Interviewer: The target is a STAS-like domain-containing protein from Pasteurella, possibly a single domain of it: METVKILEILGDSPMARSQAKTIAKILPHQGNIQVDFKDVQIVGQGFADQLFRVFKNEHPNVNLIPINMSEDVEFMVRHVGGI

The starting binder is an antibody Fv: VH: QVQLVQSGAEVKKPGSSVKVSCKASGGTFNYHIVGWVRQAPGQGLEWVGSVIAKADLTNYARKFQGRVTITADKSSNIAYMELTSLRFEDTAVYYCARVGAVTLKPDSEENYGAMYVWGQGTTVTVSS VL: QSALTQPPSASGSPGQSVTISCTGTYNDSVFRNYISWYQQHAGKVPKLMIFEVSKRASGVPDRFSGSKSGNTASLTVSGLQAEDEADYYCSSRLKKEPTYVFGGGTKLTVL

Predicted structure:
């Protein structure tokens, strides 16, 4: 199972849809993928929506599994229906 | 096992440009952060910027924004750093370095936040 | 000017221990859990010694250790040997920007 490290790529506060599109360029288009939020403090609604709803709808064979979420990150991911 | 091999030394005039290459052998860097670090004579290490080839994502230190362009050729495993409007203070050794992978396969050790593999350096001299 | 400050020099005699500090100069500007340390002998390329504060890179002797307390990371070299004479740099990642920064470097002299 592959893991994508958000902190290393984007820092501790990814906000924009464009940042989620950057992550999408790295992601495989199928299979189970861990999205690692270790030490990420917060994410924007646009970022979370683009990654966990829009990208998932565009690639239905992908299952994104967020891990190591802070309370604030988990709230936003659940808010956009990602988990 | 991975080695980073850089292009040869360059002598440039002020106001010109230089483009340094960094080729990976024995591995790839498409899913890695490839960073550029410079060191002026008798000075410390200074971050210039980076690229993640697969994401087409670049980041430049504020000091170099507007003068530096970092690119990567995914098919050849070559990264490039171009610095324009050269000044005397740009005289330095320029290193490429591979930071850990931004994606990990199962059973991989996590490599985070460090420059694990360094190129041999490219000396750029700005002289009139 | 750097977000990370190191003493410009350190020294010790063979067999002694020396500690080199690396202190954040702007509150919360760098990640404290991702401090790395590099050794550079004169005329040579830098070599990763320590990453993630205290993890030794492959092939690095266990007499090199890293730690942190508050806003200060430390590299400790025990059992000093002549070959440890080099420049040592700490580095970390900025929190707000995906940019790395280096401390100013510490010249370690073995007496």
């Amino acid at each position: 199972m592959e893991t994508v490290k958000i902190l290393e790529i984007l820092g501790d506060s990814p906000m924009a849809r464009s940042q989620a599109k950057t992550i999408a360029k790295i992601l495989p288009h199928q299979g189970n993928i861990q999205v690692d939020f270790k030490d990420v403090q917060i994410v924007g609604q646009g970022f979370a929506d683009q990654l966990f709803r829009v990208f998932k709808n565009e690639h239905p064979n992908v299952n994104l599994i967020p891990i190591n979420m802070s309370e604030d990150v988990e709230f936003m991911v659940r808010h956009v229906g990602g988990i | 096992q991975v080695q980073l091999v850089q292009s040869g030394a360059e002598v440039k005039k002020p106001g010109s440009s230089v483009k340094v290459s960094c080729k990976a052998s024995g591995g790839t860097f498409n899913y890695h952060i490839v960073g550029w670090v410079r060191q002026a004579p008798g000075q410390g290490l200074e971050w210039v910027g980076s690229v993640i080839a697969k994401a087409d994502l670049t980041n430049y230190a504020r000091k170099f924004q507007g003068r530096v362009t970092i690119t990567a050729d995914k098919s050849s495993n070559i990264a490039y750093m171009e610095l324009t409007s050269l000044r005397f203070e740009d005289t330095a050794v320029y290193y490429c370095a591979r930071v850990g992978a931004v994606t990990l396969k199962p059973d991989s050790e996590e490599n985070y936040g460090a420059m694990y593999v360094w190129g041999q350096g490219t000396t750029v001299t700005v002289s009139s | 000017q750097s977000a990370l400050t190191q003493p410009p020099s350190a020294s010790g005699s063979p067999g002694q221990s020396v500690t080199i500090s690396c202190t954040g100069t702007y509150n919360d500007s760098v990640f404290r859990n991702y401090i790395s340390w590099y050794q550079q002998h004169a005329g040579k390329v830098p070599k990763l010694m320590i990453f993630e504060v205290s993890k030794r890179a492959s092939g690095v002797p266990d007499r090199f250790s890293g730690s942190k307390s508050g806003n200060t990371a430390s590299l400790t070299v025990s059992g000093l040997q002549a070959e440890d004479e080099a420049d040592y740099y700490c580095s970390s990642r900025l929190k707000k920007e995906p940019t790395y920064v280096f401390g100013g470097g510490t010249k370690l002299t073995v007496l």

Numbering runs sequentially along each chain. How does the binder sit?

Designer: Every structure and outcome here comes from computation, not from an assay. CDR-H3 lies along a target strand, with heavy V102 and L104 making backbone hydrogen bonds to target K5 and T3. Heavy Y31 and CDR-H2 cover the target's helical residues I9, T22 and I26. Light F31, Y34 and R93 gather around target L7, and light Y34 also hydrogen-bonds to target D39. This design is our first reference.

Interviewer: The first round is heavy T103V/D107E/S108N. The threonine rests on target V4, while the other two have no lasting contact. Would this raise or lower predicted binding?

Designer: Raise it, most likely, so this becomes the reference. Heavy V103 touches target E2 and V4, heavy K105 gains a salt bridge to target E2, and light P98 meets target I9. Valine's preference for extended backbones may suit the strand pairing, but no single change can take the credit.

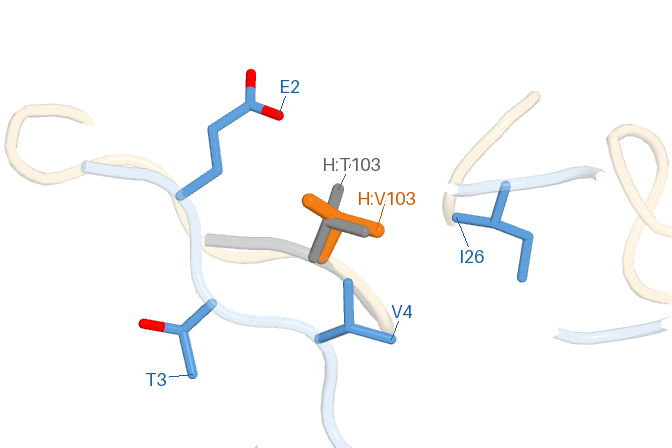
Heavy T103V beside target E2, T3, V4 and I26, with the old side chain gray, the new one orange and target residues blue. In every panel, a dashed line is a polar contact in that particular model; only those that persist from model to model count as bonds in the text.

Interviewer: Heavy L57 lies against target I9 and T22. Is binding preserved with heavy L57R?

Designer: No, it is predicted to fall sharply. The arginine still touches target T22, but trades packing on target I9 for a hydrogen bond to its backbone. A charged group is probably a poor substitute for leucine's nonpolar cover.

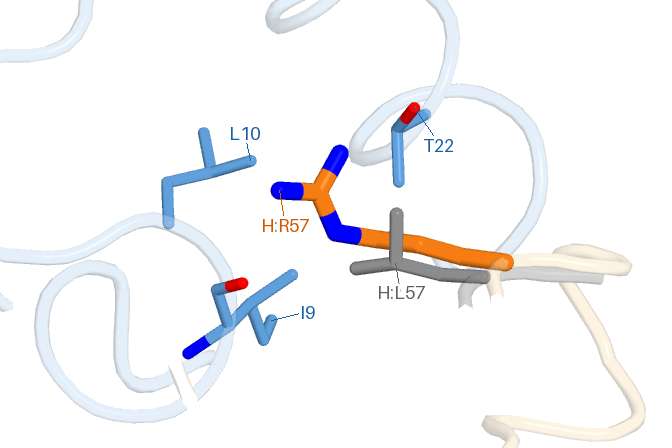
Heavy L57R with target I9, L10 and T22.

Interviewer: Next is heavy Y31K with light F31D/P98L. The tyrosine touches target I26, the phenylalanine target L7 and D39, and the proline target I9. Gain or loss?

Designer: A large predicted loss. Heavy K31 forms a salt bridge with target E2, while heavy K105 loses its own. Light D31 only grazes target L7, and light L98 only grazes target E8 and I9. Thinner hydrophobic packing at three places could explain it.

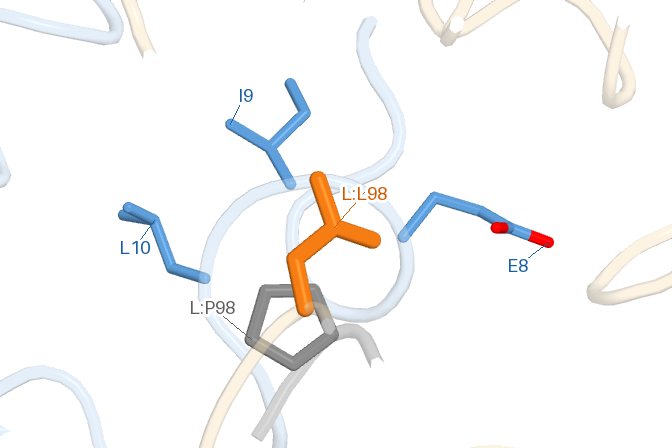
Light P98L with target E8, I9 and L10.

Interviewer: Heavy A55 sits against target I26. True or false: heavy A55H makes a weaker binder.

Designer: True, it is modelled as much weaker. The histidine touches target K25 and I26 and hydrogen-bonds to the former's backbone. However, heavy Y31 and K54 come off target I26, and heavy I52 comes off target I9. The larger ring seems to wedge its neighbours away.

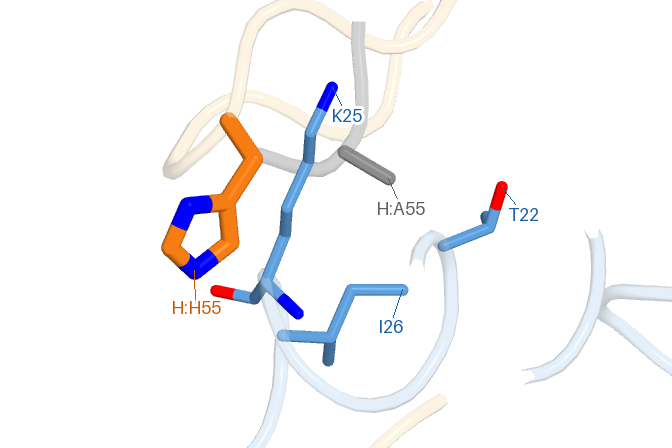
Heavy A55H with target T22, K25 and I26.

Interviewer: Heavy V102 pairs backbones with target K5 and touches target I9. How would you describe the impact of heavy V102W?

Designer: Strongly negative, by prediction. Tryptophan keeps both contacts and reaches target I26, but heavy Y31 and A55 lose that residue, and heavy L57 loses target I9. Its bulk probably crowds a patch that other loops already cover.

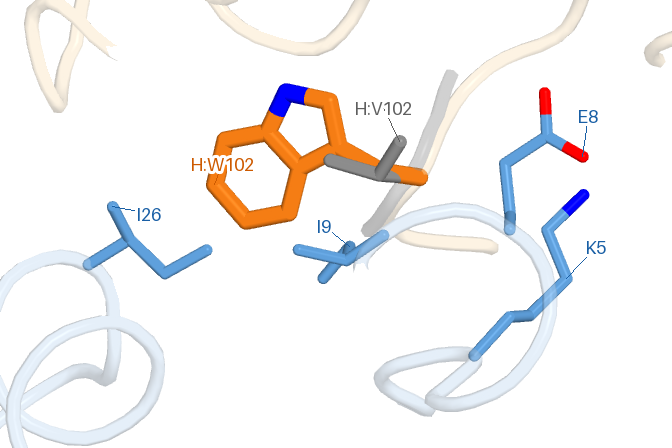
Heavy V102W with target K5, E8, I9 and I26.

Interviewer: Now heavy L104K with light R93L. The leucine pairs backbones with target T3 and leans on target K5. The arginine hydrogen-bonds to the backbone of target L7 and E8 and forms a salt bridge with the latter. Does the variant bind more tightly?

Designer: No, it is expected to bind about as tightly, so the reference stays. Heavy K104 keeps the backbone bond but puts positive charge near target K5, and light L93 rests on target L7. A salt bridge appears between heavy D56 and target K25, and light P98 reaches target G11. Meanwhile heavy A55 leaves target I26, heavy K105 loses its salt bridge, and light K95 loses a backbone bond to target D12. These shifts may cancel.

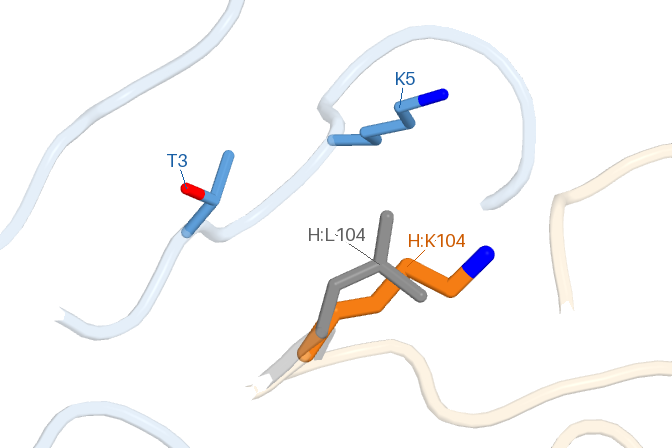
Heavy L104K with target T3 and K5.

Interviewer: Heavy Y31N replaces the ring that touches target I26. Would it raise or lower binding?

Designer: Neither; predicted binding is about level, and the tyrosine stays. Asparagine makes no lasting contact and the heavy K105 salt bridge goes, but heavy K54 hydrogen-bonds to the backbone of target I26. The ring appears dispensable.

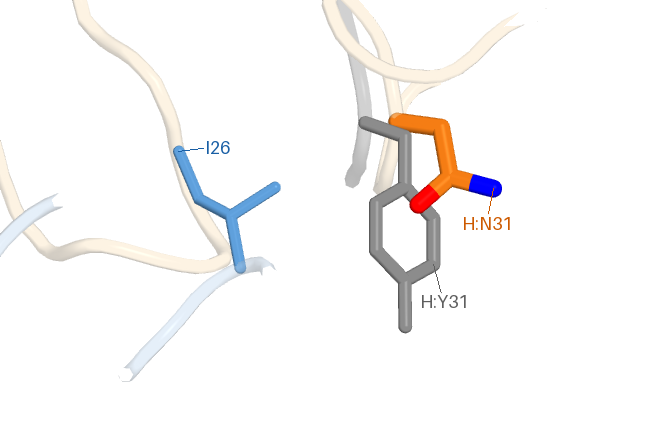
Heavy Y31N with target I26.

Interviewer: In heavy I33N/A114E, the old isoleucine touches target E8 and the alanine has no stable contact. Is binding preserved?

Designer: Preserved and improved in the prediction, so both changes enter the reference. The contacts don't explain why. Heavy N33 has no lasting partner, and heavy E114 sits near the like charge of target E8. Heavy Y112 also leaves target K5, heavy G113 loses its hydrogen bond to target E8, and light F31 leaves target D39.

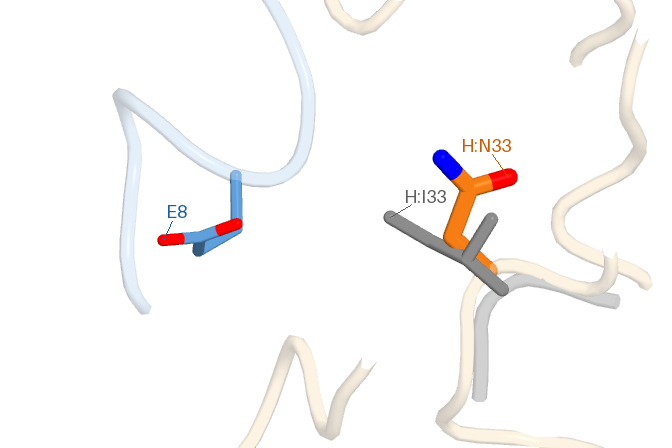
Heavy I33N with target E8.

Interviewer: Take heavy D56W with light E97M/P98I. The aspartate brushes target K25, the glutamate brushes target L10 and G11, and the proline lies on target I9 and L10. Is that a gain or a loss?

Designer: A large computed loss. The variant cannot be placed reliably on the target, so its contacts are unknown. Added bulk or the loss of proline's hold on the loop shape might contribute.

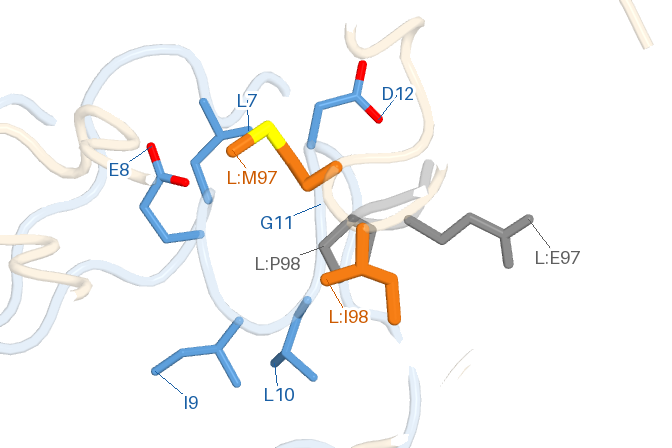
Light E97M/P98I laid onto the earlier design's pose, with target L7 through D12.

Interviewer: Next come heavy I52L/A101T and light F31A. The isoleucine touches target I9, the alanine skims target K5 and E8, and the phenylalanine touches target L7. True or false: binding weakens.

Designer: False; predicted binding barely shifts, and the reference stands. Heavy L52 still covers target I9, heavy T101 skims target K5, and light A31 loses contact. Heavy N33 gains a hydrogen bond to the backbone of target E8, while light R93 loses its bond to target L7 and light P98 leaves target L10. Leucine plausibly does isoleucine's job, and the light ring seems to add little.

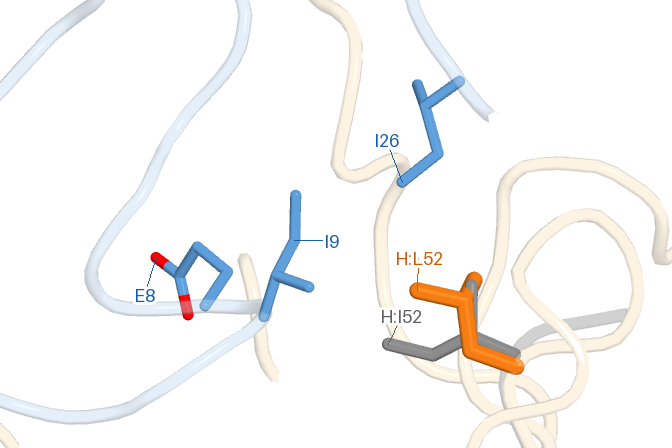
Heavy I52L with target E8, I9 and I26.

Interviewer: Light R93 touches target L7, hydrogen-bonds to its backbone and forms a salt bridge with target E8. Light K96 skims target L10 through S13. What is the impact of light R93I/K96S?

Designer: Strongly negative, as modelled, with no dependable pose. Losing arginine's polar contacts may matter, yet leucine there was tolerated alongside heavy L104K in an earlier reference. Isoleucine's branching near the backbone, the serine or the different background could be responsible.

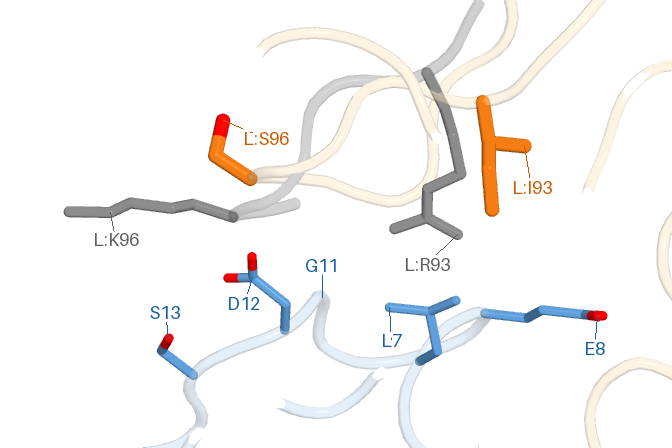
Light R93I/K96S with target L7, E8, G11, D12 and S13.

Interviewer: Now heavy L104I/E114A with light S29K. The leucine holds target T3 and K5, the glutamate lies near target E8, and the serine has no regular partner. Is binding tighter than in the reference?

Designer: No, it is computed to be about as tight, and none of these is kept. Heavy I104 preserves leucine's contacts, heavy N111 settles against target K5, and neither heavy A114 nor light K29 engages the target. This suggests heavy E114 is not essential, though the accompanying changes could mask its effect.

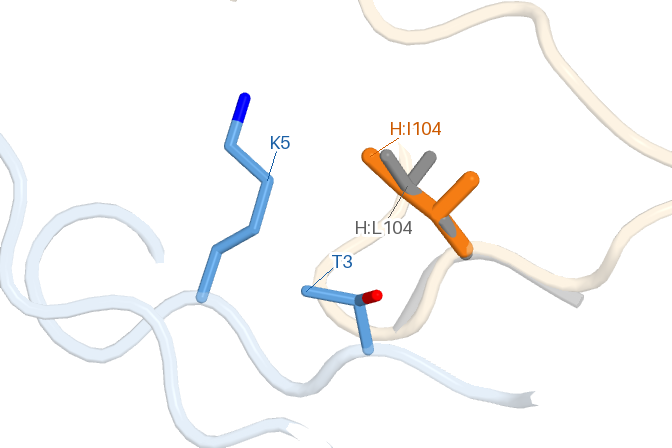
Heavy L104I with target T3 and K5.

Interviewer: Heavy K105 lies against target E2 in a salt bridge, and light K95 pairs backbones with target D12. Would heavy K105H with light K95N raise or lower predicted binding?

Designer: Lower it, most likely. The histidine touches target E2 without the salt bridge. The asparagine keeps the backbone bond and adds packing against target D12, while light R93 loses its hydrogen bond to target L7. Removing positive charge beside acidic target residues is a plausible cause.

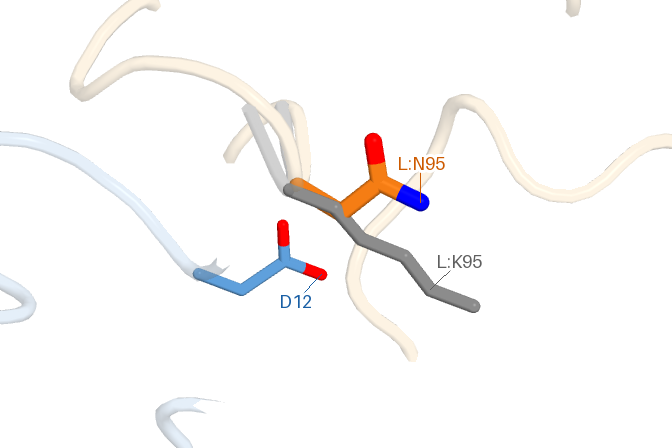
Light K95N with target D12.

Interviewer: Light F31 rests on target L7. Is binding preserved with light F31N alone?

Designer: Yes, essentially preserved in the prediction, and the reference is unchanged. Asparagine hardly reaches target L7. Light R93 loses its bond there but packs against target E8, light P98 leaves target L10, and light K55 nears the like-charged target K38. As with alanine, the ring looks optional.

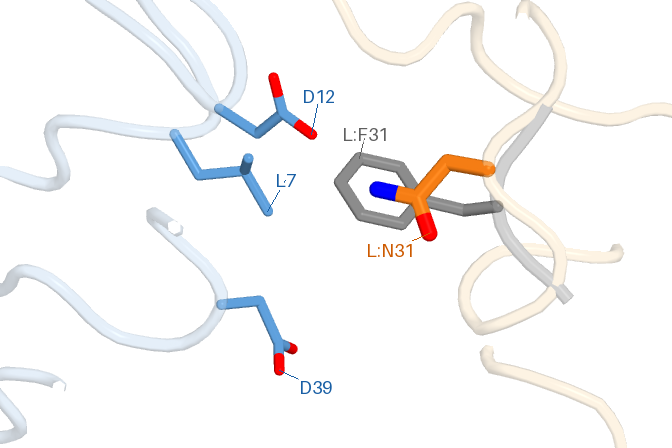
Light F31N with target L7, D12 and D39.

Interviewer: Consider heavy V102E/E114H with light Y100H. The valine pairs backbones with target K5 and touches target E8 and I9. The old glutamate lies near target E8, which the tyrosine just brushes. Gain or loss?

Designer: A large predicted loss, with no trustworthy pose. Placing a carboxylate between acidic target E8 and hydrophobic target I9 could be costly, but the histidines may share the blame.

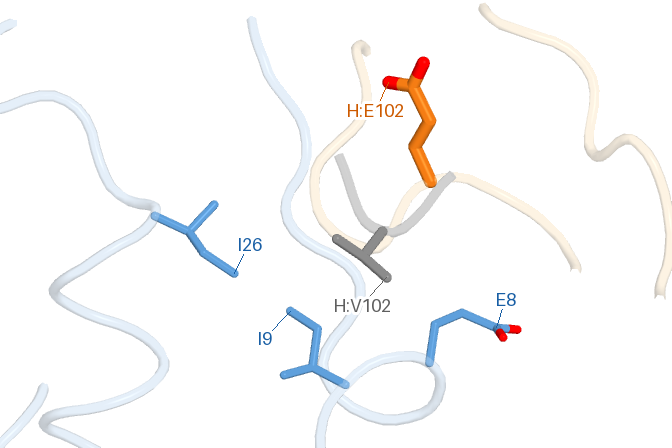
Heavy V102E laid onto the earlier design's pose, with target E8, I9 and I26.

Interviewer: Heavy V102P replaces that same valine, with its contacts to target K5, E8 and I9. True or false: it makes a weaker binder.

Designer: False, it is predicted to be stronger and becomes the reference. Proline itself makes no lasting contact, but the loop rearranges. Heavy V103 moves from target E2 onto target I9 and I26, and heavy L104 gives up target T3 and K5 for target E2. Proline lacks a backbone NH and restricts the chain, so it may favor a shifted strand pairing in which its neighbour fills the hydrophobic patch.

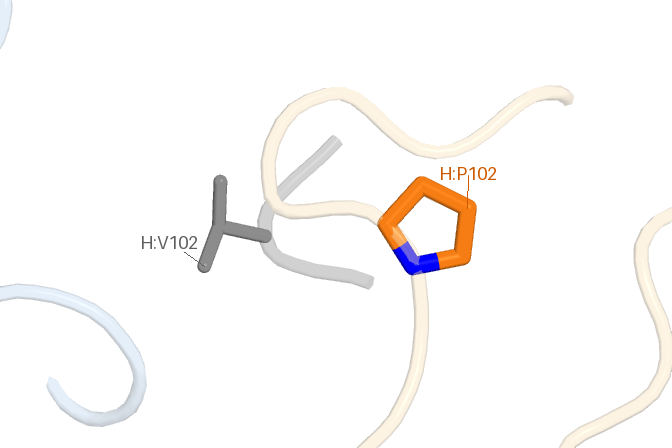
Heavy V102P with the earlier binder laid onto the variant's pose and no target residue near enough to draw.

Interviewer: Which design is best overall?

Designer: That one, with predicted binding far better than the start. It carries heavy I33N/V102P/T103V/D107E/S108N/A114E and the original light chain: VH: QVQLVQSGAEVKKPGSSVKVSCKASGGTFNYHNVGWVRQAPGQGLEWVGSVIAKADLTNYARKFQGRVTITADKSSNIAYMELTSLRFEDTAVYYCARVGAPVLKPENEENYGEMYVWGQGTTVTVSS VL: QSALTQPPSASGSPGQSVTISCTGTYNDSVFRNYISWYQQHAGKVPKLMIFEVSKRASGVPDRFSGSKSGNTASLTVSGLQAEDEADYYCSSRLKKEPTYVFGGGTKLTVL

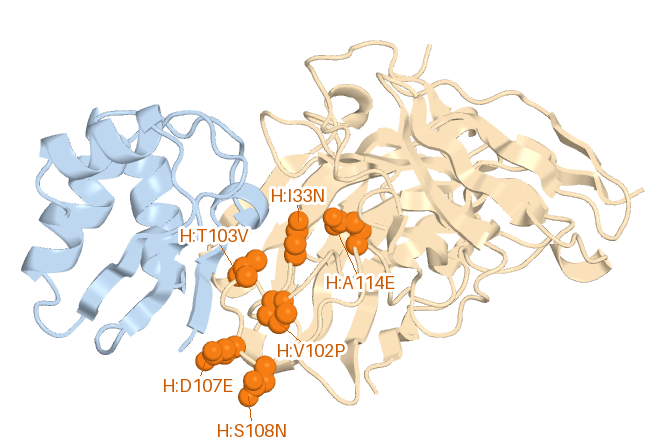
The whole final complex, with the target pale blue, the binder pale orange and side chains that differ from the start as orange spheres.

Interviewer: What does this target want from a binder?

Designer: The predictions favor modestly sized nonpolar side chains over target I9, T22 and I26, supplied by heavy I52, L57, V103 and L104, with a small residue at heavy 55. They also favor proline at heavy 102, in a loop where heavy K105 and E107 pair backbones with target T3 and M1. Heavy D56 adds a salt bridge to target K25.

On the light chain, the favored design keeps Y34 against target L7 and D39, R93 and K95 hydrogen-bonded to the target backbone, and P98 on target I9 and L10. Position 31 of either chain tolerates losing its ring to asparagine.

The predictions disfavor bulky rings at heavy 55 and 102 and arginine at heavy 57. Less certainly, because the changes come in groups, they argue against an acid at heavy 102, replacing light P98, or removing the lysines at heavy 105 and light 95. Judge a change by what its neighbours do too: a side chain can gain contacts while predicted binding falls, or lose them while it rises.